# Mutations in a minibinder against ribulose-phosphate 3-epimerase

The starting design, a 93-residue minibinder, lay against ribulose-phosphate 3-epimerase from a Chloroflexota bacterium, pairing its first strand with a target strand and resting its first helix alongside. All structures and outcomes, whether gains, losses or ties, were computed rather than measured.

Target sequence: MLNNTQSIKIAPSILAADFAQLGKQVKEATESGADSIHIDVMDGHFVPNISIGSMIVPSIRSWSDLPFEIHMMVSEPDKYIKDFVDAGANIITIHIELPKIYIEQLTTKNNLELKPYCN

Starting design: RKYPPMRPVFPDGGGPTVHLPFPDDDDDDDDDVVVTVVLRDKNGKTFVAEQEVKNSIKNIIRAARSLARRLLALVDEDDRDDAVISAFVEVAR

Computed backbone of the complex, before any changes:
């Protein structure tokens, strides 16, 4: 029997949210039963899009008591982890490259969506 | 360099997590949306379930949780933490 077995965790991503109403939407998701708030960070180098930086986290921190989960799709995540932690992030997921060739082969074999372990 | 004690980079012992988009406020609130959940196990086998619901974050979250629970029941208990679950939301046609 799975120890946390009955619990499926739902983590809405703010990537497609209306950023002009982001606090309100984060609050609405929280009151609607979300388990965490998912924040996709893209730097334009690891992936070809740019999304948001750590400054978004304090802007929405007070709208929810839920854990904030940061999915870092950035080339040098070690440079930025502290910024997100200091801003109020609770979970940080990075793409691990150990060794680079092996990890890329596993990622290509599976798929390219949010495989935060190996992307 | 001070990293406070925090959860590991990959959370331990948590159940599967379903990531889903926020609903688009540009859609008319009279339209239904289809929530689709896809589960891929560690062997690459794919399971799909979907449900049409009214377009509100509450209904979407409830549907995603229910669909994900149903799909996970098809996977051996030992393999559930290795499953990858995706959710999609589209306006119903």
């Amino acid at each position: 029997m799975l120890n946390n077995t009955q619990s499926i965790k739902i983590a809405p991503s703010i990537l497609a949210a209306d950023f002009a109403q982001l606090g309100k939407q984060v609050k609405e998701a929280t009151e609607s039963g979300a388990d965490s708030i998912h924040i996709d960070v893209m730097d334009g180098h690891f992936v070809p899009n740019i999304s948001i930086g750590s400054m978004i986290v304090p802007s929405i921190r007070s709208w929810s008591d839920l854990p904030f989960e940061i999915h870092m799709m950035v080339s040098e995540p070690d440079k930025y982890i502290k910024d997100f932690v200091d801003a109020g992030a609770n979970i940080i997921t990075i793409h691990i490259e150990l060794p680079k060739i092996y990890i890329e082969q596993l990622t290509t074999k599976n798929n390219l969506e949010l495989k935060p372990y190996c992307n | 360099r001070k990293y406070p004690p925090m959860r590991p980079v990959f959370p331990d012992g948590g159940g599967p997590t379903v990531h889903l988009p926020f609903p688009d406020d540009d859609d008319d609130d009279d339209d239904d949306v289809v929530v689709t959940v896809v589960l891929r196990d560690k062997n690459g086998k794919t399971f799909v379930a979907e449900q049409e619901v009214k377009n509100s974050i509450k209904n979407i979250i409830r549907a995603a949780r229910s669909l994900a629970r149903r799909l996970l029941a098809l996977v051996d208990e030992d393999d559930r933490d290795d499953a990858v679950i995706s959710a999609f939301v589209e306006v119903a046609r």

Binder P16, V18 and L20 formed backbone hydrogen bonds with target K9, A11 and S13. Each candidate was built from, and compared with, the best design so far, called the reference.

## F22Q

Binder loop residue F22 lay among target P12, S13, I14, A17, Q25, V26 and A29. The predicted affinity of F22Q came out behind the reference. The complex could not be modelled reliably, perhaps because a polar amide suited this largely nonpolar pocket poorly.

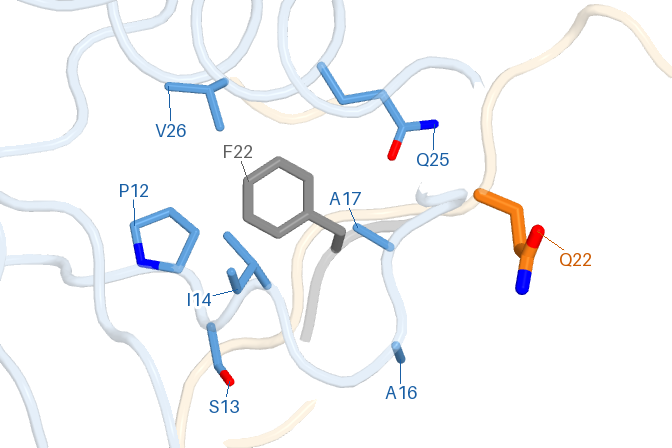
F22Q laid onto the earlier pose near target P12, I14 and V26, with the old side chain gray, the new one orange and target residues blue. Dashes in these pictures mark polar contacts in a single prediction; the text follows the consensus of the predictions, so the two can differ.

## K2M, H19R and K58M

Binder K2 had no stable contact, strand residue H19 hydrogen-bonded to target H38, and helix residue K58 touched target S32. This candidate was predicted to bind about as well as the reference. In a shifted pose, M2 stayed free, M58 still met S32, and R19 touched target S13 and H38 and formed a salt bridge with D40, without net benefit.

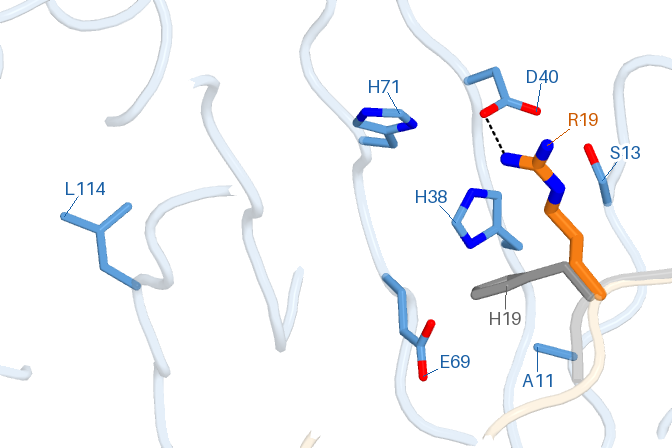
H19R with target S13, H38 and D40.

## R7P, P16S and A64L

Binder R7 had no lasting contact, P16 shared a backbone hydrogen bond with target K9, and helix residue A64 grazed target I10. Together, the mutations were expected to weaken the complex. No dependable pose emerged, and no single mutation could be blamed.

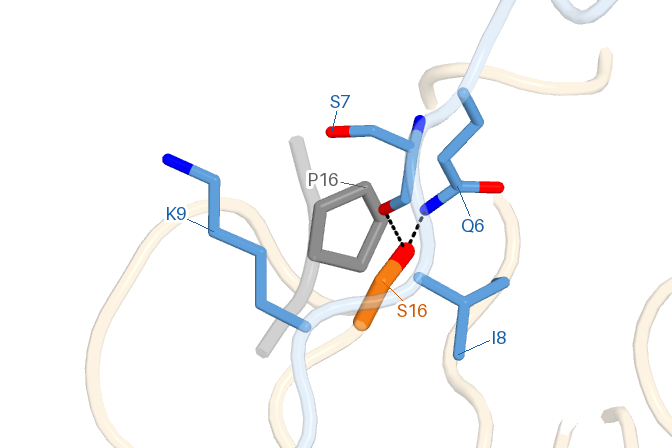
P16S beside target I8 and K9.

## K58T

Binder K58 rested against target S32. The computed affinity of K58T fell behind the reference, and its placement was uncertain. A short, β-branched residue may have suited this helix less than lysine or methionine.

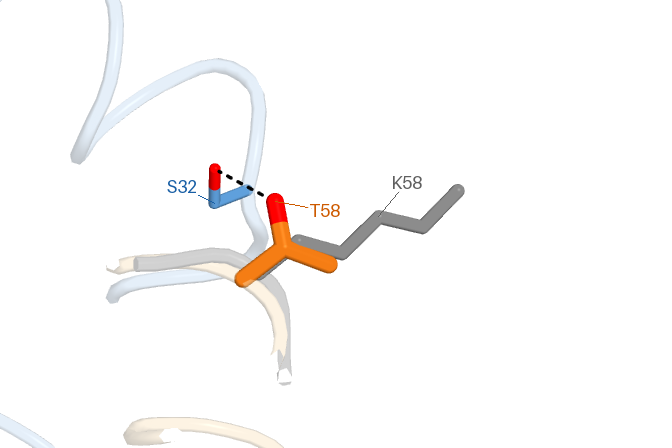
K58T beside target S32.

## R65K

Binder helix residue R65 lay against target I8 and I10, hydrogen-bonded to the G33 backbone and formed a salt bridge with D35. R65K was predicted to bind worse, with no reliable pose. Lysine kept the charge but probably could not bridge these partners as arginine's broad guanidinium group did.

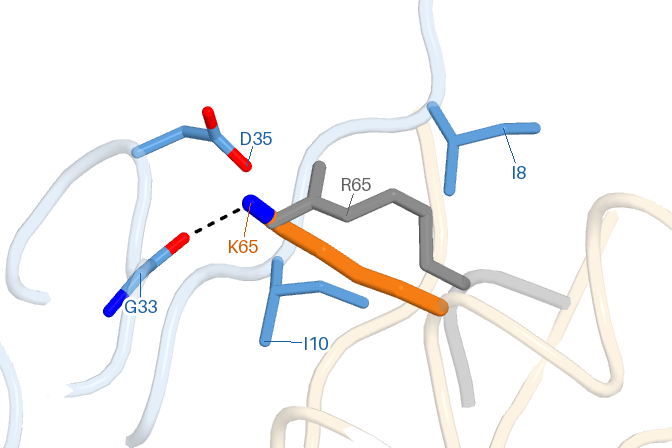
R65K with target I8, I10, G33 and D35.

## I61F

Binder helix residue I61 touched target I10, S32 and A34. I61F was expected to strengthen the complex greatly and became the reference. The ring kept those partners and added target P12, A29 and G33, apparently filling the space between the target's strand and helix. As the binder resettled, F22 reached target I37, and binder I57 traded target E28 and A29 for S32.

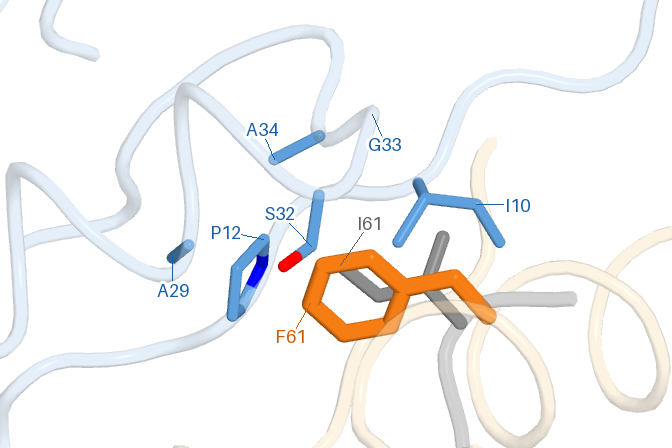
I61F among target I10, P12, A29, S32 and A34.

## R7Y, G14F and L72F

Binder loop residues R7 and G14 brushed target N90 and K9, respectively, while helix residue L72 met target I8. Predicted affinity came out behind the reference. Y7 found no stable partner, F14 leaned on K9 and F72 stayed on I8. The binder moved and its R69 lost I8, suggesting that the combined bulk fitted poorly.

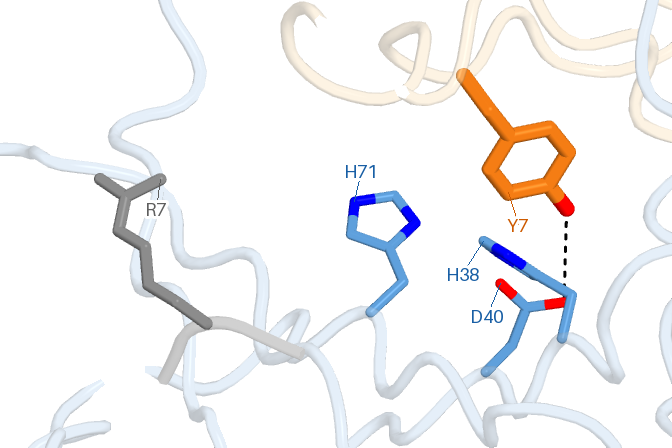
R7Y, with the old binder laid onto the new pose, near target H38, D40 and H71.

## D81T

D81, in the binder's second helix, only skimmed target Q6. D81T was modelled to bind about equally well and was not retained. Threonine made no persistent contact, consistent with a peripheral position, although the pose moved and binder R69 left target I8.

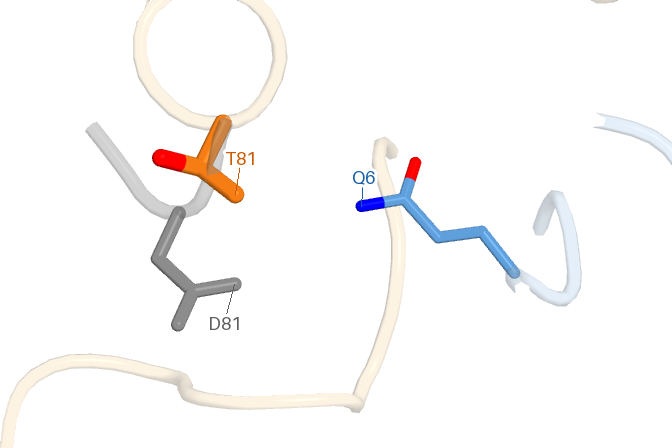
D81T near target Q6.

## L20I

Binder strand residue L20 touched target P12 and bonded to the S13 backbone. L20I was expected to strengthen the complex and was carried forward. Isoleucine kept both interactions. Elsewhere, binder V9 gained target I91 and binder F10 gained target K9 and D35, while binder F61 lost target G33. The local contacts did not explain the gain, though β-branching may have steadied the strand.

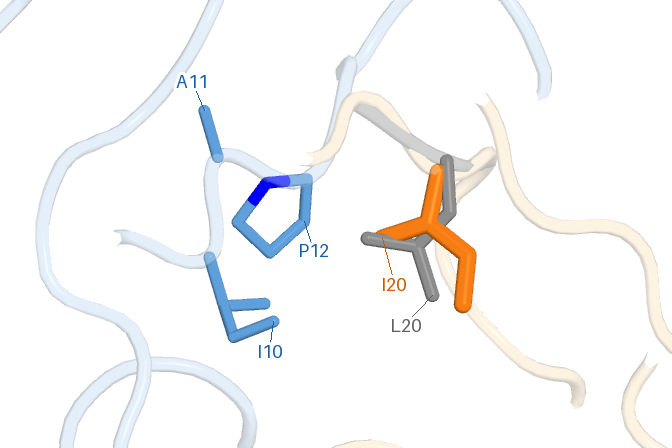
L20I with target I10, A11 and P12.

## K58R

Binder K58 still lay against target S32. The computed affinity of K58R trailed the reference. Arginine kept S32 and hydrogen-bonded to the target E31 backbone, but the pose changed, separating binder V9 from target N90 and binder F10 from target I91. These distant losses may have outweighed the new bond.

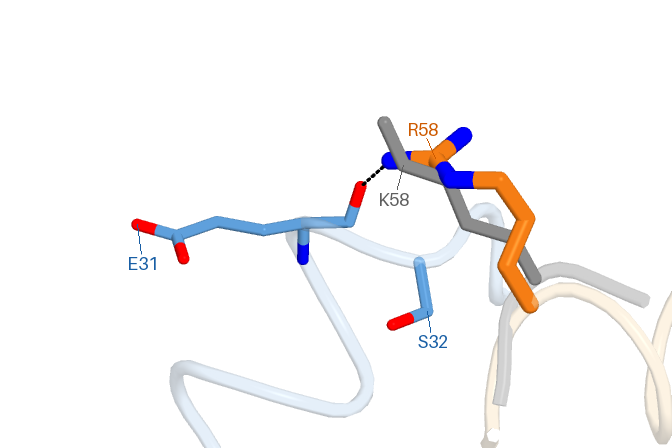
R58 of the K58R candidate with target E31 and S32.

## R7P

Binder R7 now touched target L66 and held D65 through a salt bridge and a backbone hydrogen bond. R7P was predicted to bind worse. Proline instead lay by target D40 and M73, and binder V9 and F10 lost contacts. Lacking both the charge and a backbone NH, it probably could not hold the loop in place.

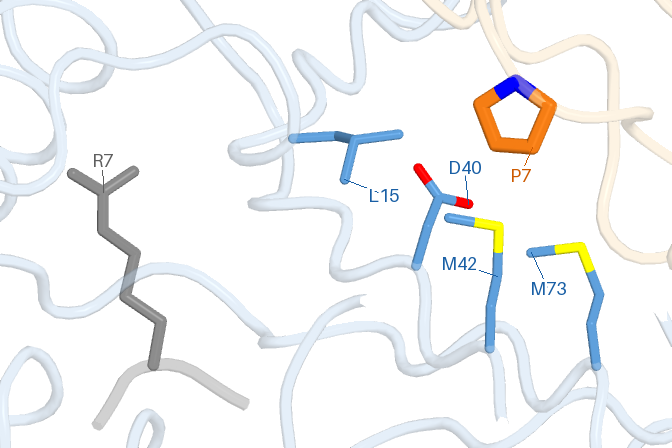
R7P, with the old binder laid onto the new pose, near target D40 and M73.

## D25G, F61L and R69K

Binder loop residue D25 sat against the like-charged target E28, F61 filled its hydrophobic site, and helix residue R69 touched target I8. The combination was expected to weaken the complex severely. In an altered pose, G25 grazed target D18, K69 moved to target T5, and L61 no longer reached target I10 or A29. Losing the ring was a plausible cause, but was not isolated.

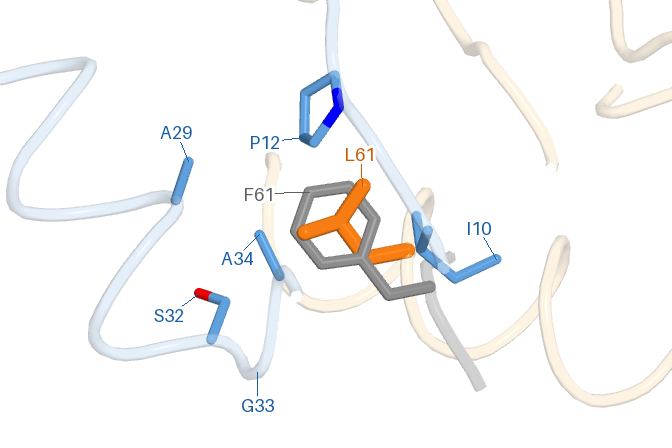
F61L among target I10, P12, A29, S32 and A34.

## F10Y

Binder loop residue F10 nestled against target K9, D35 and I91. The predicted affinity of F10Y came out behind. Tyrosine held no stable contact, binder V9 left target N90 and I91, and binder D12 lost its salt bridge with target K9. The added hydroxyl may not have fitted, displacing the loop.

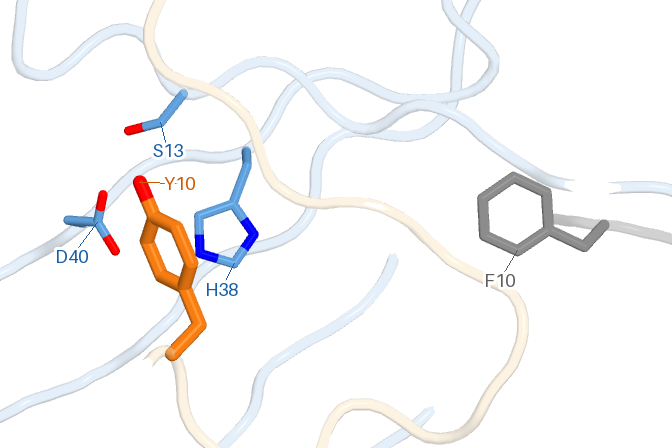
F10Y, with the old binder laid onto the new pose, near target S13, H38 and D40.

## T17G

Binder strand residue T17 leaned on target K9. T17G was predicted to bind far worse, and no credible pose was found. Glycine removed the side chain and probably loosened the strand that paired with the target.

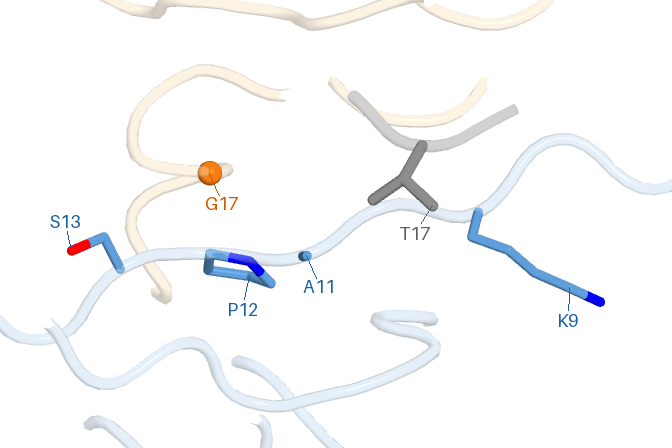
T17G laid onto the earlier pose beside target K9, A11, P12 and S13.

## F22M, D25L and I57P

Binder F22 occupied its pocket, D25 faced target E28, and helix residue I57 touched target S32. The mutations were expected to strengthen the complex, and all were carried forward. M22 kept target P12, A17, Q25, V26 and A29 but gave up I14 and I37. L25 spread across target Q21, K24, Q25 and E28, and P57 met E28. The backbones of binder P23 and D26 gained hydrogen bonds to target Q25 and E28, respectively. Replacing a repelled charge with nonpolar surface plausibly helped, although no mutation could be credited alone.

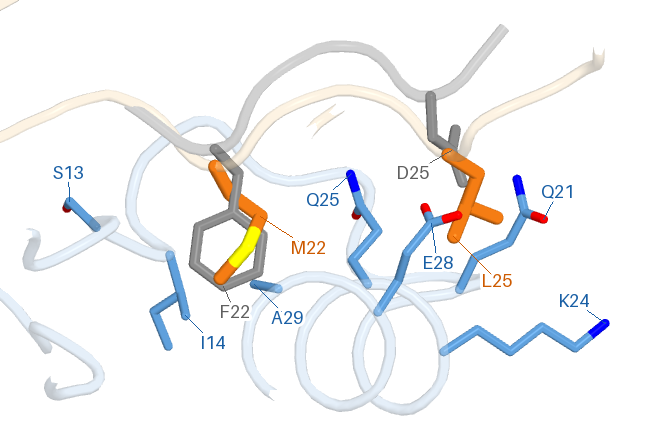
F22M and D25L with target Q21, K24, Q25, E28 and A29.

## K58R with M22, L25 and P57 present

Binder K58 now only brushed target S32. This time, the computed affinity of K58R came out even, and the reference stood. Arginine again touched S32 and bonded to the target E31 backbone, so that bond appeared to offer little in either background.

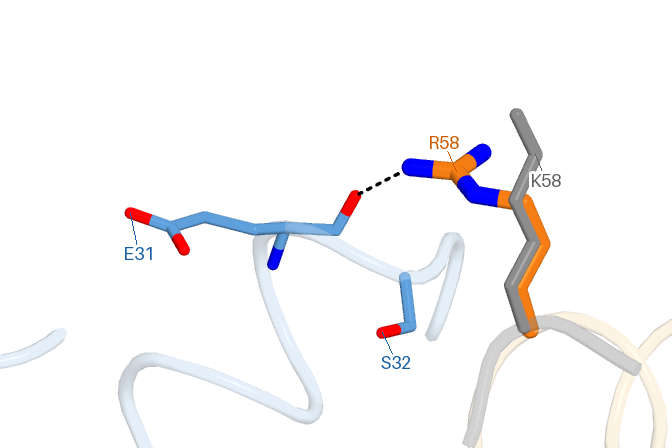
K58R beside target E31 and S32.

## D26N

Binder loop residue D26 hydrogen-bonded through its backbone to target E28, while bringing a like charge close. D26N was predicted to bind about the same and was not adopted. Asparagine made no lasting contact, so relief of repulsion may have been offset by the lost bond.

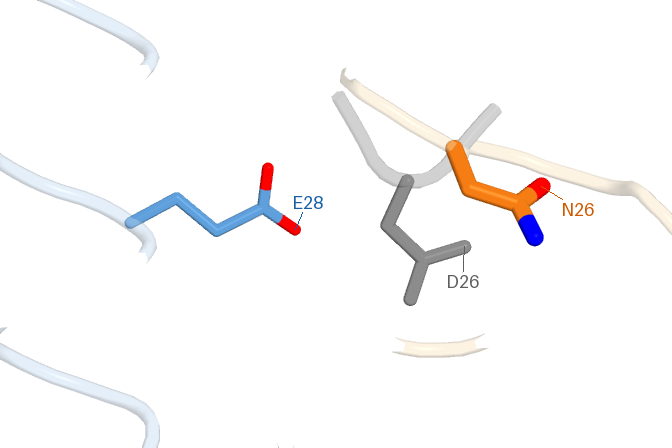
D26N near target E28.

## What the predictions favor

The best design carried L20I, F22M, D25L, I57P and I61F. It was confidently modelled and predicted to bind far better than the start.

Final design: RKYPPMRPVFPDGGGPTVHIPMPDLDDDDDDDVVVTVVLRDKNGKTFVAEQEVKNSPKNIFRAARSLARRLLALVDEDDRDDAVISAFVEVAR

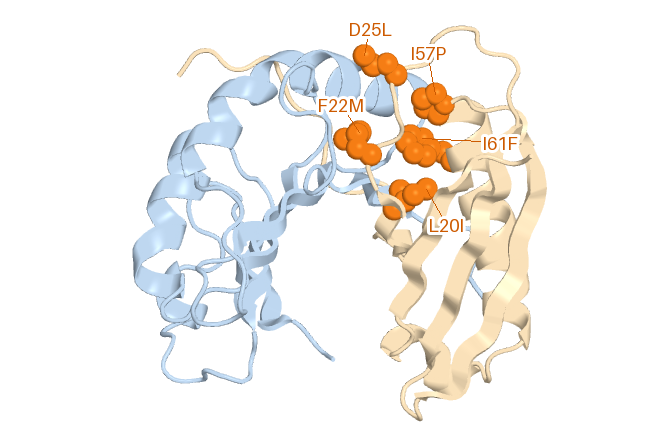
The final complex, with the target pale blue, the binder pale orange and side chains that differ from the start as orange spheres.

The predictions favored a binder strand paired with target K9, A11 and S13, with β-branched residues at binder positions 17 and 20. Beside it, they favored phenylalanine at binder 61, between target I10, P12, A29 and A34, and a nonpolar residue at binder 22, against target P12 and V26. Leucine at binder 25 and proline at 57 suited the target helix around E28, with support only in combination with M22.

At the edges, the models preferred binder R65 to lysine for target G33 and D35, binder F10 to tyrosine by target I91, and binder R7 to proline by target D65. They also argued against glycine at binder 17, glutamine at 22 and threonine at 58, while extra polar bonds from binder 19 or 58 brought no predicted gain.